A glutamate on one of the target's loops stood out at this site, an acidic side chain set between a proline and a phenylalanine, beside strands bearing isoleucines and lysines. The target was a DUF2147 domain-containing protein from Winogradskyella, possibly just one domain of it, and the binder was a nanobody of 114 residues. Both structures and binding outcomes here were predictions, drawn from modeled complexes of the pair rather than from measurements.

Target sequence: MINNTIAFFILFTVFFNLPAQDILGQWKTIDDNTGDAKSIVEIYEEDGKIYGKIIAVTNPDVEFRTCNDCSGAHKDQPIVGLVFIEGLTKNGKVYDGGTILNPENGTTYRCRLKLEDDSDTLQVRGYLAFFYRTQYWKRVK

Starting nanobody: DVQLQESGGGLVQAGGSLRLSCAASGSISSFIMIGWWRQAPGKEREFVARIIAGEPPILADSVKGRFTISIDSAENTLALQMNRLKPEDTAVYYCFAIGSGRYWGQGTQVTVSS

Computed backbone of the complex, before any changes:
């Protein structure tokens, strides 16, 4: 008798490409002037792209503020819950090709994210014209 | 679905104390932020106190020195100890948490009589 267990195991490991998920999760943003945590941001993947949403602020006076200087779909939207990092894709060791919005002044910058070697520090860089500014965010553990 | 349930509200005379508790259906230590907000009749909801993961507790100026916020991991509850209560503290007190989403409790009434 022929041993005919052709397992029609199509092992369909449906690999949707998990984006480089080392940056996914929650991050404390750091105030440049004080060194204190300013907000909590969730970095997440949707439809193959990377986004960031403000999910908490440390200053309760900002809790219900809106983005009054923003334009378009962001204008007058609550700061808590705002999707302010949009449309990044992985390019080698960095994530770029998208934008970051500063809700304090409504300015949109080209955005680059890079995970630092310690994996708990995220380099966040915004570009405008010839200038850029770098911040370092800390992972919420 | 995360559920938050407050308890410990009631009627108390000015100068008295109450302890509010917030029980969570999931692990309370998994929240990024958990805290208390309150709403007096005819007023907007007002911040009282919060704990953000990895940060010291934050309290509103109006309650500093009188209120203490803490997590009891063994009981899986958030607590608000309220001392030297004033009539101005009269409100519905809400537990609020951020984790996989944003969650509010149903609230507990605190009434401080003069």

Residues are numbered sequentially along each chain, not by an antibody scheme. In the starting model, that glutamate, Glu63, formed salt bridges with binder Arg50 and Arg102. Binder Ile32, Ile52 and Ile98 covered the target's strands, while framework Trp37 and Phe47 met its loop. Each variant was made from, and compared with, the working design, the best so far.

## Variant 1: position 32

Mutating binder Ile32 to Glu in CDR1 gave a variant that ranked lower. The isoleucine had rested against target Gln26, Ile40 and Ile55, and with glutamate no reliable pose emerged. Burying a carboxylate against two isoleucines probably cost it water without offering a partner in return.

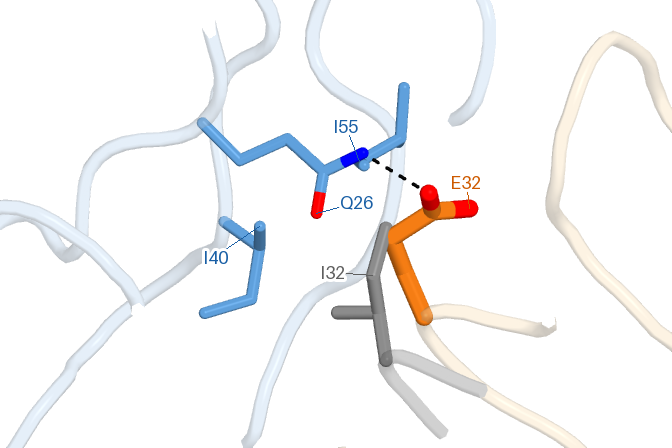
Ile32 to Glu near target Gln26, Ile40 and Ile55, with the old side chain gray, the new one orange and target residues blue. In every panel, a dashed line is a polar contact in that particular model; the description keeps to bonds found in a majority of the models.

## Variant 2: position 53

Binder Ala53 to Phe, in CDR2, ranked lower. Alanine had only grazed target Val140, and the mutant could not be placed with confidence. There may have been too little room for a ring.

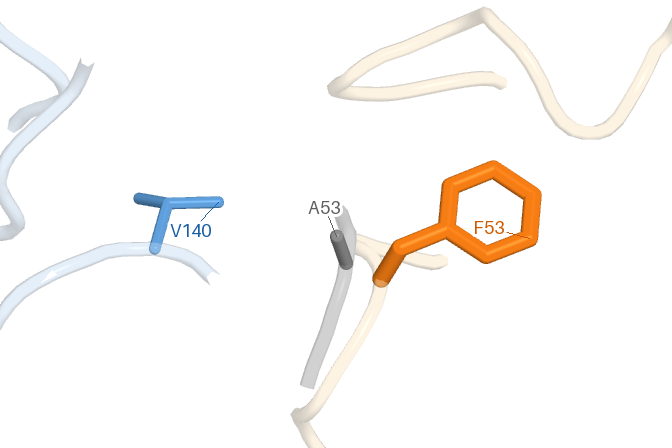
Ala53 to Phe beside target Val140.

## Variant 3: position 102

With binder Arg102 to Leu in CDR3, the design ranked lower. Arginine had paired with target Glu63 and leaned on Val80, whereas leucine left the binding mode uncertain. Leucine could supply nonpolar surface, but nothing to answer the glutamate's charge, which likely mattered.

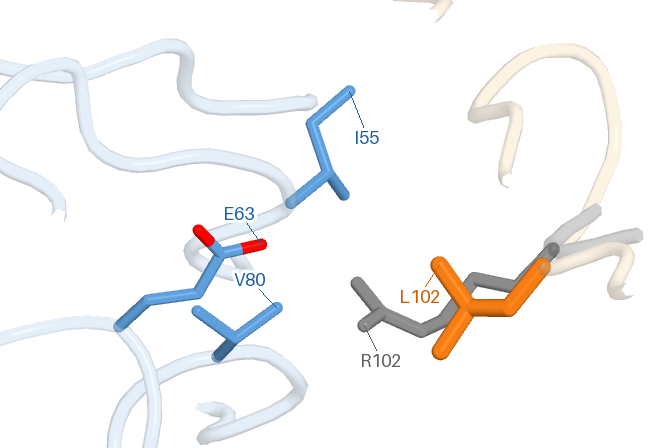
Arg102 to Leu with target Ile55, Glu63 and Val80.

## Variant 4: position 99

Binder Gly99 to Arg, also in CDR3, ranked higher and became the working design. Neither residue held a lasting contact with the target, so the contacts did not explain the gain. Replacing a flexible glycine might have steadied the loop.

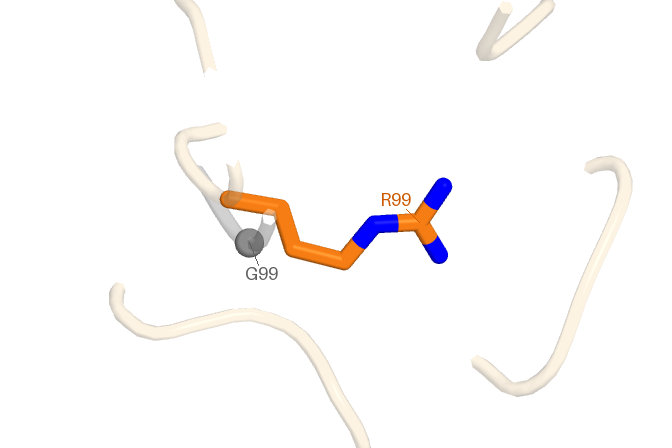
Gly99 to Arg, with no target residue near enough to draw.

## Variant 5: position 50

Changing binder Arg50 to Met in CDR2 made the design rank far lower. In the working design, this arginine donated a hydrogen bond to the backbone of target Val57 and lay against Pro60. No trustworthy pose was found with methionine, which is long and flexible too but is uncharged and cannot donate such a bond. Arginine's polar tip was probably what was missed.

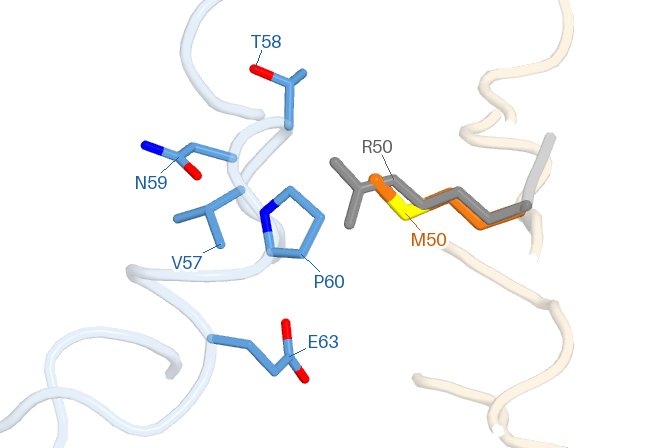
Arg50 to Met among target Val57, Thr58, Asn59, Pro60 and Glu63.

## Variant 6: positions 32, 52 and 98

Binder Ile32 to Val, Ile52 to Leu and Ile98 to Val, one in each CDR, together ranked higher and were carried forward. Val32 kept target Gln26 but exchanged Ile40 and Ile55 for Val140. Leu52 held target Ile40 and let go of Thr58, while Val98 added target Ile55 to the existing contact with Ala56.

Elsewhere, binder Met33 settled onto target Ala56, binder Phe96 left target Glu63, and binder Arg50 lost its bond to target Val57, so that particular bond was evidently dispensable. The aliphatic surfaces may have fitted better overall, but no single mutation could be credited.

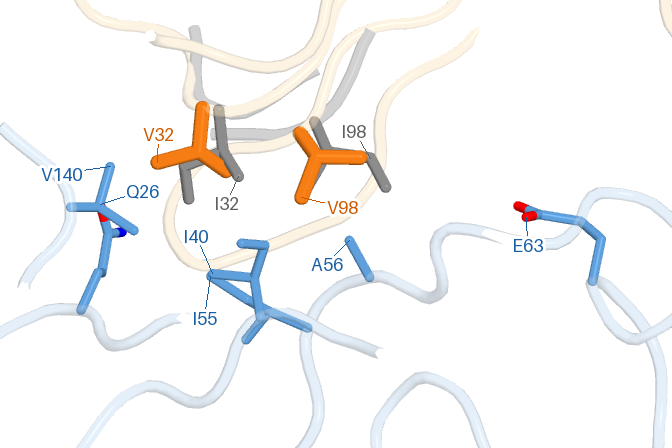
Ile32 to Val and Ile98 to Val, with target Gln26, Ile40, Ile55, Ala56, Glu63 and Val140.

## Variant 7: position 34

Binder Ile34 to Leu in CDR1 ranked about the same and was not kept. Neither isomer consistently reached the target.

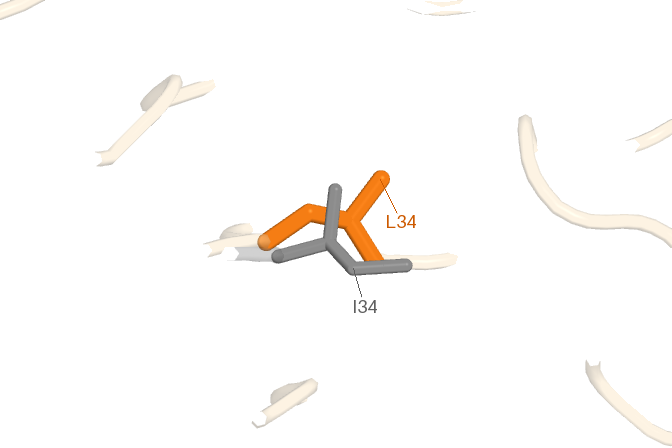
Ile34 to Leu, with no target residue within drawing range.

## Variant 8: positions 56 and 58

A pair of CDR2 mutations, binder Pro56 to Asp and Ile58 to Leu, ranked higher and joined the working design. Position 56 stayed clear of the target, but Leu58 reached target Pro60, which isoleucine had not. Binder Ala53 gained a backbone hydrogen bond to target Lys28, and binder Val32 slipped off target Gln26. Covering the nonpolar proline ring was a plausible benefit, though removing the binder's own proline could also have relaxed the loop.

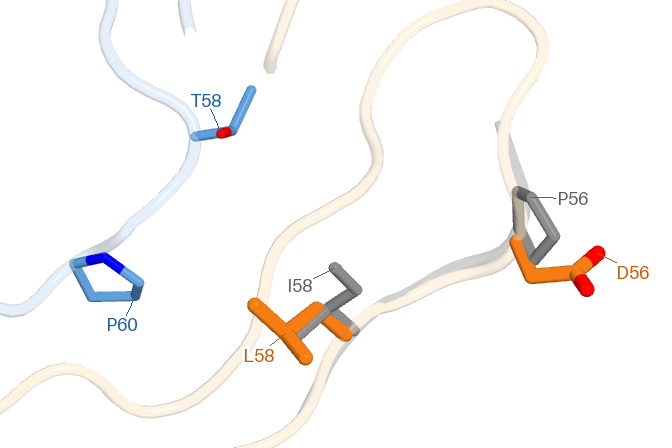
Ile58 to Leu and Pro56 to Asp, with target Thr58 and Pro60.

## Variant 9: position 33

The variant carrying binder Met33 to Ile in CDR1 ranked lower. Methionine had sat against target Ala56, while isoleucine merely brushed Ala56 and Val57. Binder Val32 picked up target Ile40, and the bond from binder Ala53 to target Lys28 disappeared. A shorter, branched side chain probably could not follow methionine's path to the surface.

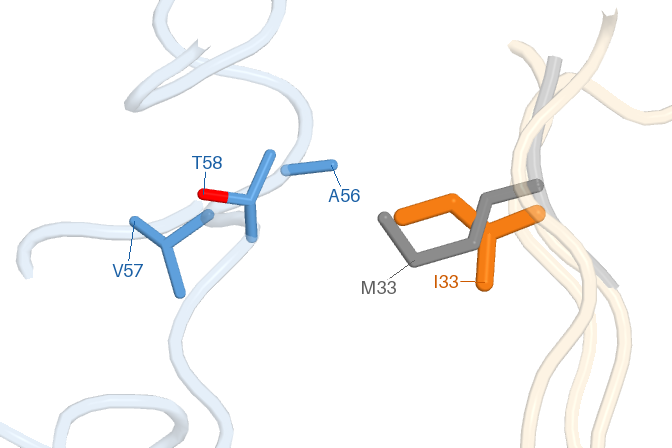
Met33 to Ile near target Ala56, Val57 and Thr58.

## Variant 10: position 52

Binder Leu52 to Tyr ranked far lower. Leucine had touched only target Ile40, whereas tyrosine spread across Lys28, Ala37, Ile40 and Thr58, and binder Val32 also met target Ile40. Over in CDR3, however, binder Ser100 lost its hydrogen bond to target Glu42 and its backbone bond to target Lys53. The ring may have nudged the nanobody out of position, so that more local contact came at a cost elsewhere.

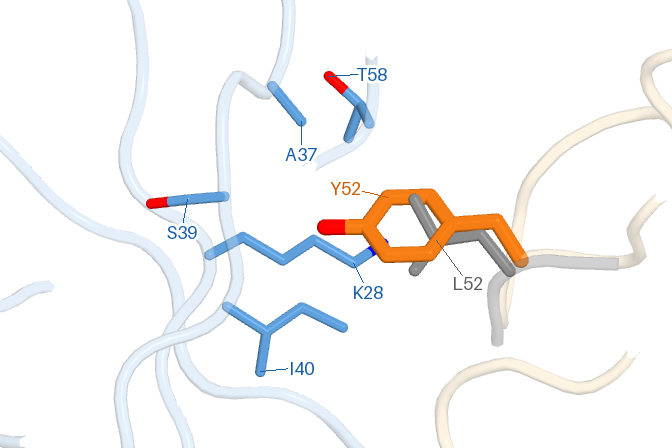
Leu52 to Tyr with target Lys28, Ala37, Ser39, Ile40 and Thr58.

## Variant 11: position 34

Tried on the updated working design, binder Ile34 to Leu again ranked level. Both residues remained away from the interface, and isoleucine stayed.

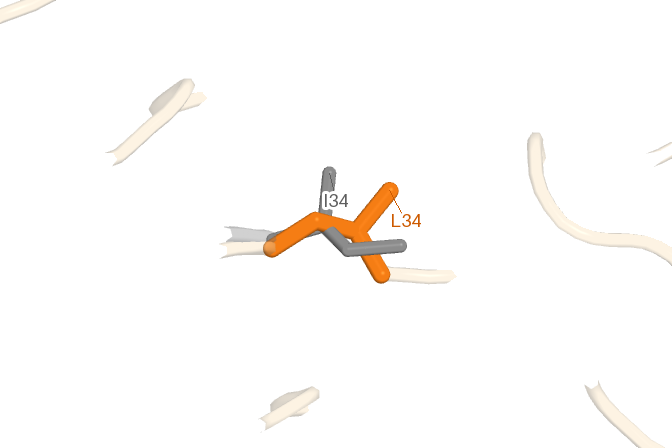
Ile34 to Leu, with no target residue close enough to show.

## Variant 12: position 57

Binder Pro57 to Ile in CDR2 left the ranking essentially unchanged and was set aside. Neither residue engaged the target steadily. Target Lys28 lost both its hydrogen bond with binder Ala53 and its salt bridge with binder Glu55, which suggested that these links contributed little.

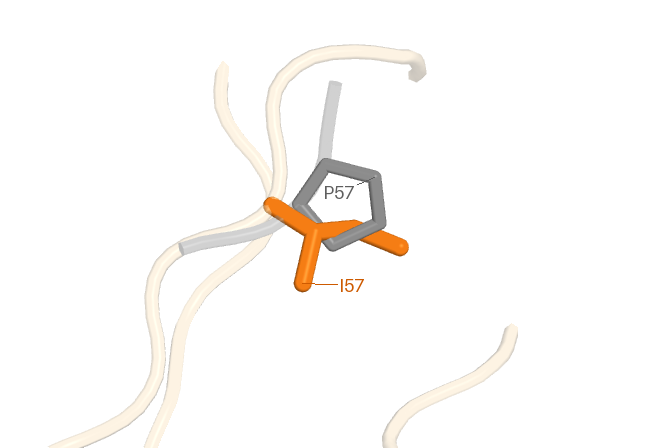
Pro57 to Ile, with no nearby target residue to draw.

## Variant 13: position 58

Mutating binder Leu58 to Asp produced a lower-ranking variant. The contact with target Pro60 vanished, and aspartate found no replacement. Binder Arg50 gained contact with target Thr58, while binder Ala53 lost its bond to target Lys28. A short, charged side chain was presumably poor cover for proline, consistent with leucine having helped in variant 8.

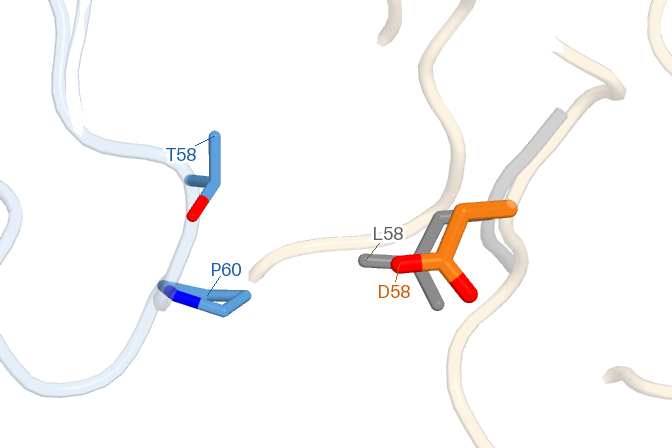
Leu58 to Asp beside target Thr58 and Pro60.

## Variant 14: position 54

Binder Gly54 to Asp in CDR2 ranked neither higher nor lower, and glycine was retained. Glycine had skimmed target Lys28, and aspartate only skimmed target Lys141, with binder Ala53 again losing its hydrogen bond. Placing an acid near lysines did not by itself create a salt bridge.

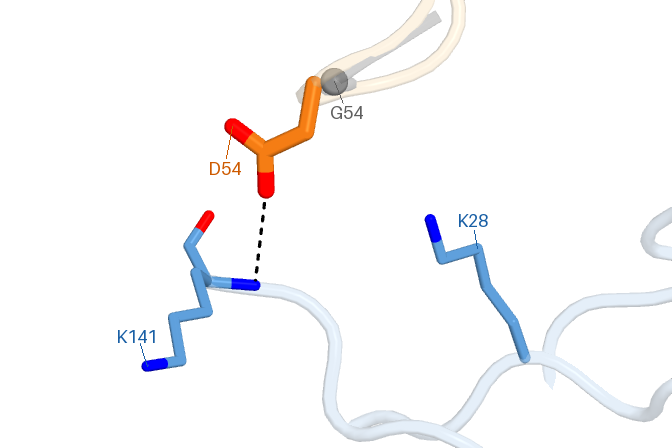
Gly54 to Asp with target Lys28 and Lys141.

## Variant 15: position 52

With binder Leu52 to Met, the design ranked about as before, so leucine remained. Methionine kept target Ile40 and added Thr58, while binder Val32 and Arg50 also gained contacts with those two residues, respectively. Unlike tyrosine, this flexible chain spared the bonds of binder Ser100, which may be why it was tolerated.

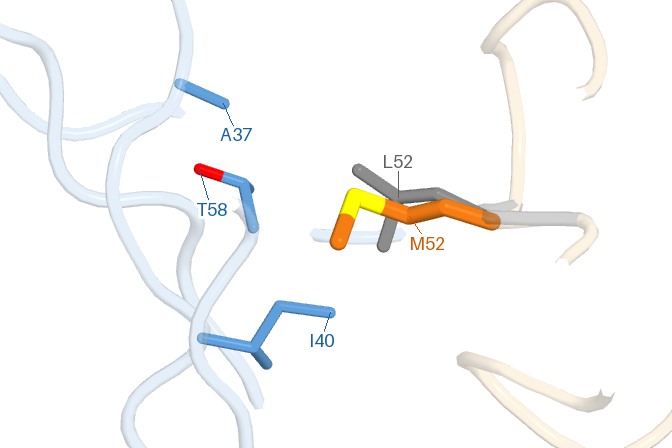
Leu52 to Met near target Ala37, Ile40 and Thr58.

## Variant 16: positions 53 and 102

Combining binder Ala53 to Phe with Arg102 to Asn ranked lower. The nanobody adopted a different pose, in which Phe53 made no stable contact and the backbone bond to target Lys28 was gone. Asn102 touched target Ala56, Val57 and Glu63 and hydrogen-bonded to the Val57 backbone, but lacked arginine's salt bridge and its contact with target Val80. Either mutation could have been responsible, since each position had already suffered from a change on its own.

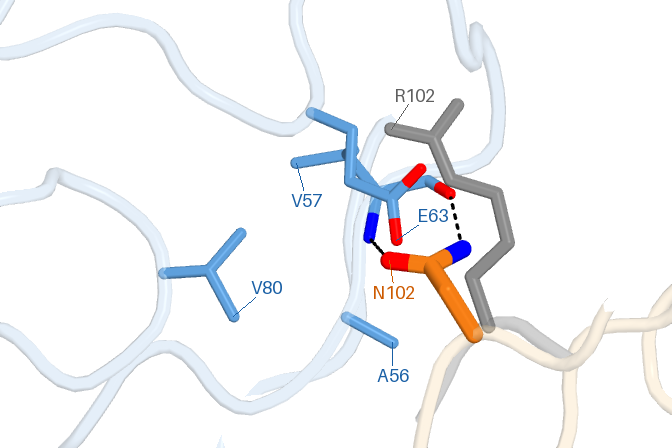
Arg102 to Asn with target Ala56, Val57, Glu63 and Val80, the old binder overlaid on the new pose.

## Variant 17: positions 54, 58 and 102

Binder Gly54 to Ala, Leu58 to Phe and Arg102 to Tyr together ranked far lower. Ala54 lost glycine's faint touch on target Lys28, and Phe58 still covered target Pro60. Tyr102 stayed against target Glu63 and Val80, but offered a neutral hydrogen bond in place of the salt bridge.

Binder Val32 regained target Gln26, while binder Met33, Ala53 and Ser100 lost their links to target Ala56, Lys28 and Glu42, respectively. The missing charge fitted the earlier results at position 102, although the other mutations may have shared the blame.

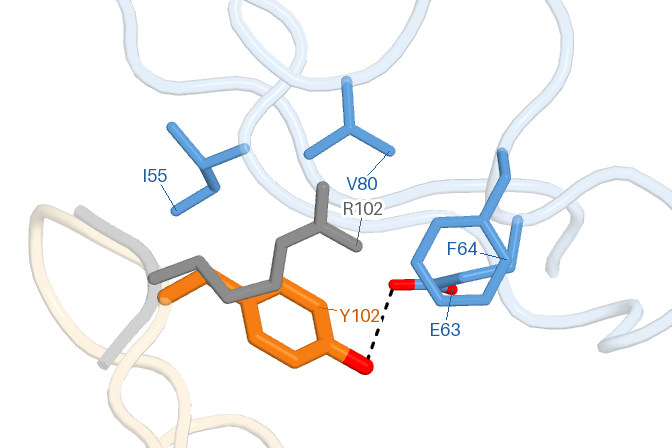
Arg102 to Tyr with target Ile55, Glu63, Phe64 and Val80.

## Variant 18: position 101

Binder Gly101 to Asn in CDR3 ranked higher and was adopted. Glycine had made no regular contact, whereas asparagine formed a hydrogen bond with target Lys53. An amide oxygen is a natural acceptor for lysine, and this bond likely explained the gain, which came despite the loss of the bond from binder Ala53 to target Lys28.

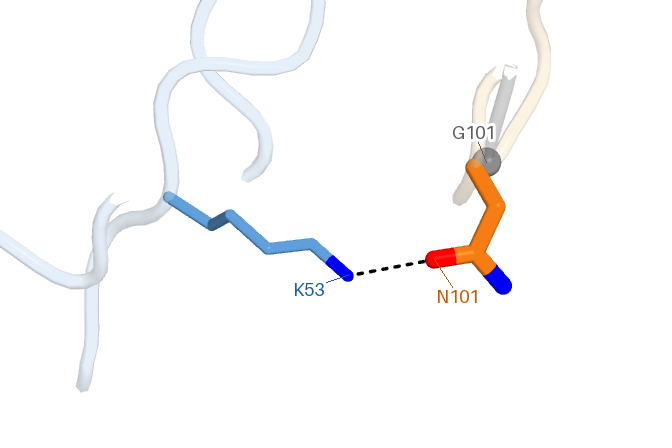
Gly101 to Asn beside target Lys53.

## The final design

Variant 18 was the best overall, ranking far higher than the start, with a confidently predicted interface. It differed from the starting nanobody by Val32, Leu52, Asp56, Leu58, Val98, Arg99 and Asn101.

Final nanobody: DVQLQESGGGLVQAGGSLRLSCAASGSISSFVMIGWWRQAPGKEREFVARILAGEDPLLADSVKGRFTISIDSAENTLALQMNRLKPEDTAVYYCFAVRSNRYWGQGTQVTVSS

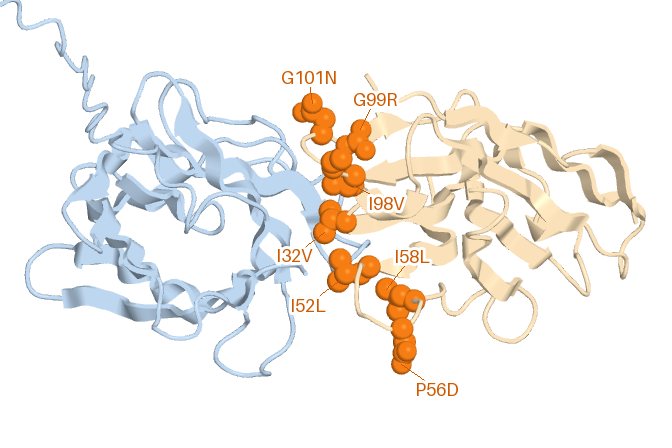
The whole final complex, with the target pale blue, the binder pale orange and side chains that differ from the start as orange spheres.

## What this target wants

The predictions favored arginine at two binder positions. Arg102 paired with target Glu63 while lying on Val80, and Arg50 bonded to the target's loop backbone, at Thr58 in the final model. Every variant that removed either ranked lower.

Over the strands, the models preferred modest nonpolar side chains: binder Val32 and Leu52 on target Ile40, binder Val98 on target Ile55 and Ala56, and binder Met33 on target Ala56. Binder Leu58 and framework Phe47 covered target Pro60, and framework Trp37, Arg45 and Trp104 met target Phe64, though these framework residues were never varied.

Polar partners in CDR3 completed the predicted interface, with binder Ser100 bonding to target Glu42 and Lys53, and binder Asn101 to target Lys53. Binder Arg99 was also favored, although its one final contact, with target Gln26, used its backbone. Links to target Lys28 seemed optional, and binder positions 34, 54 and 57 tolerated the single changes tried.

The predictions argued against acids at binder positions 32 and 58, aromatic rings at 52 and 53, and isoleucine at 33. They favored a close aliphatic fit that left the arginines and the CDR3 hydrogen bonds in place.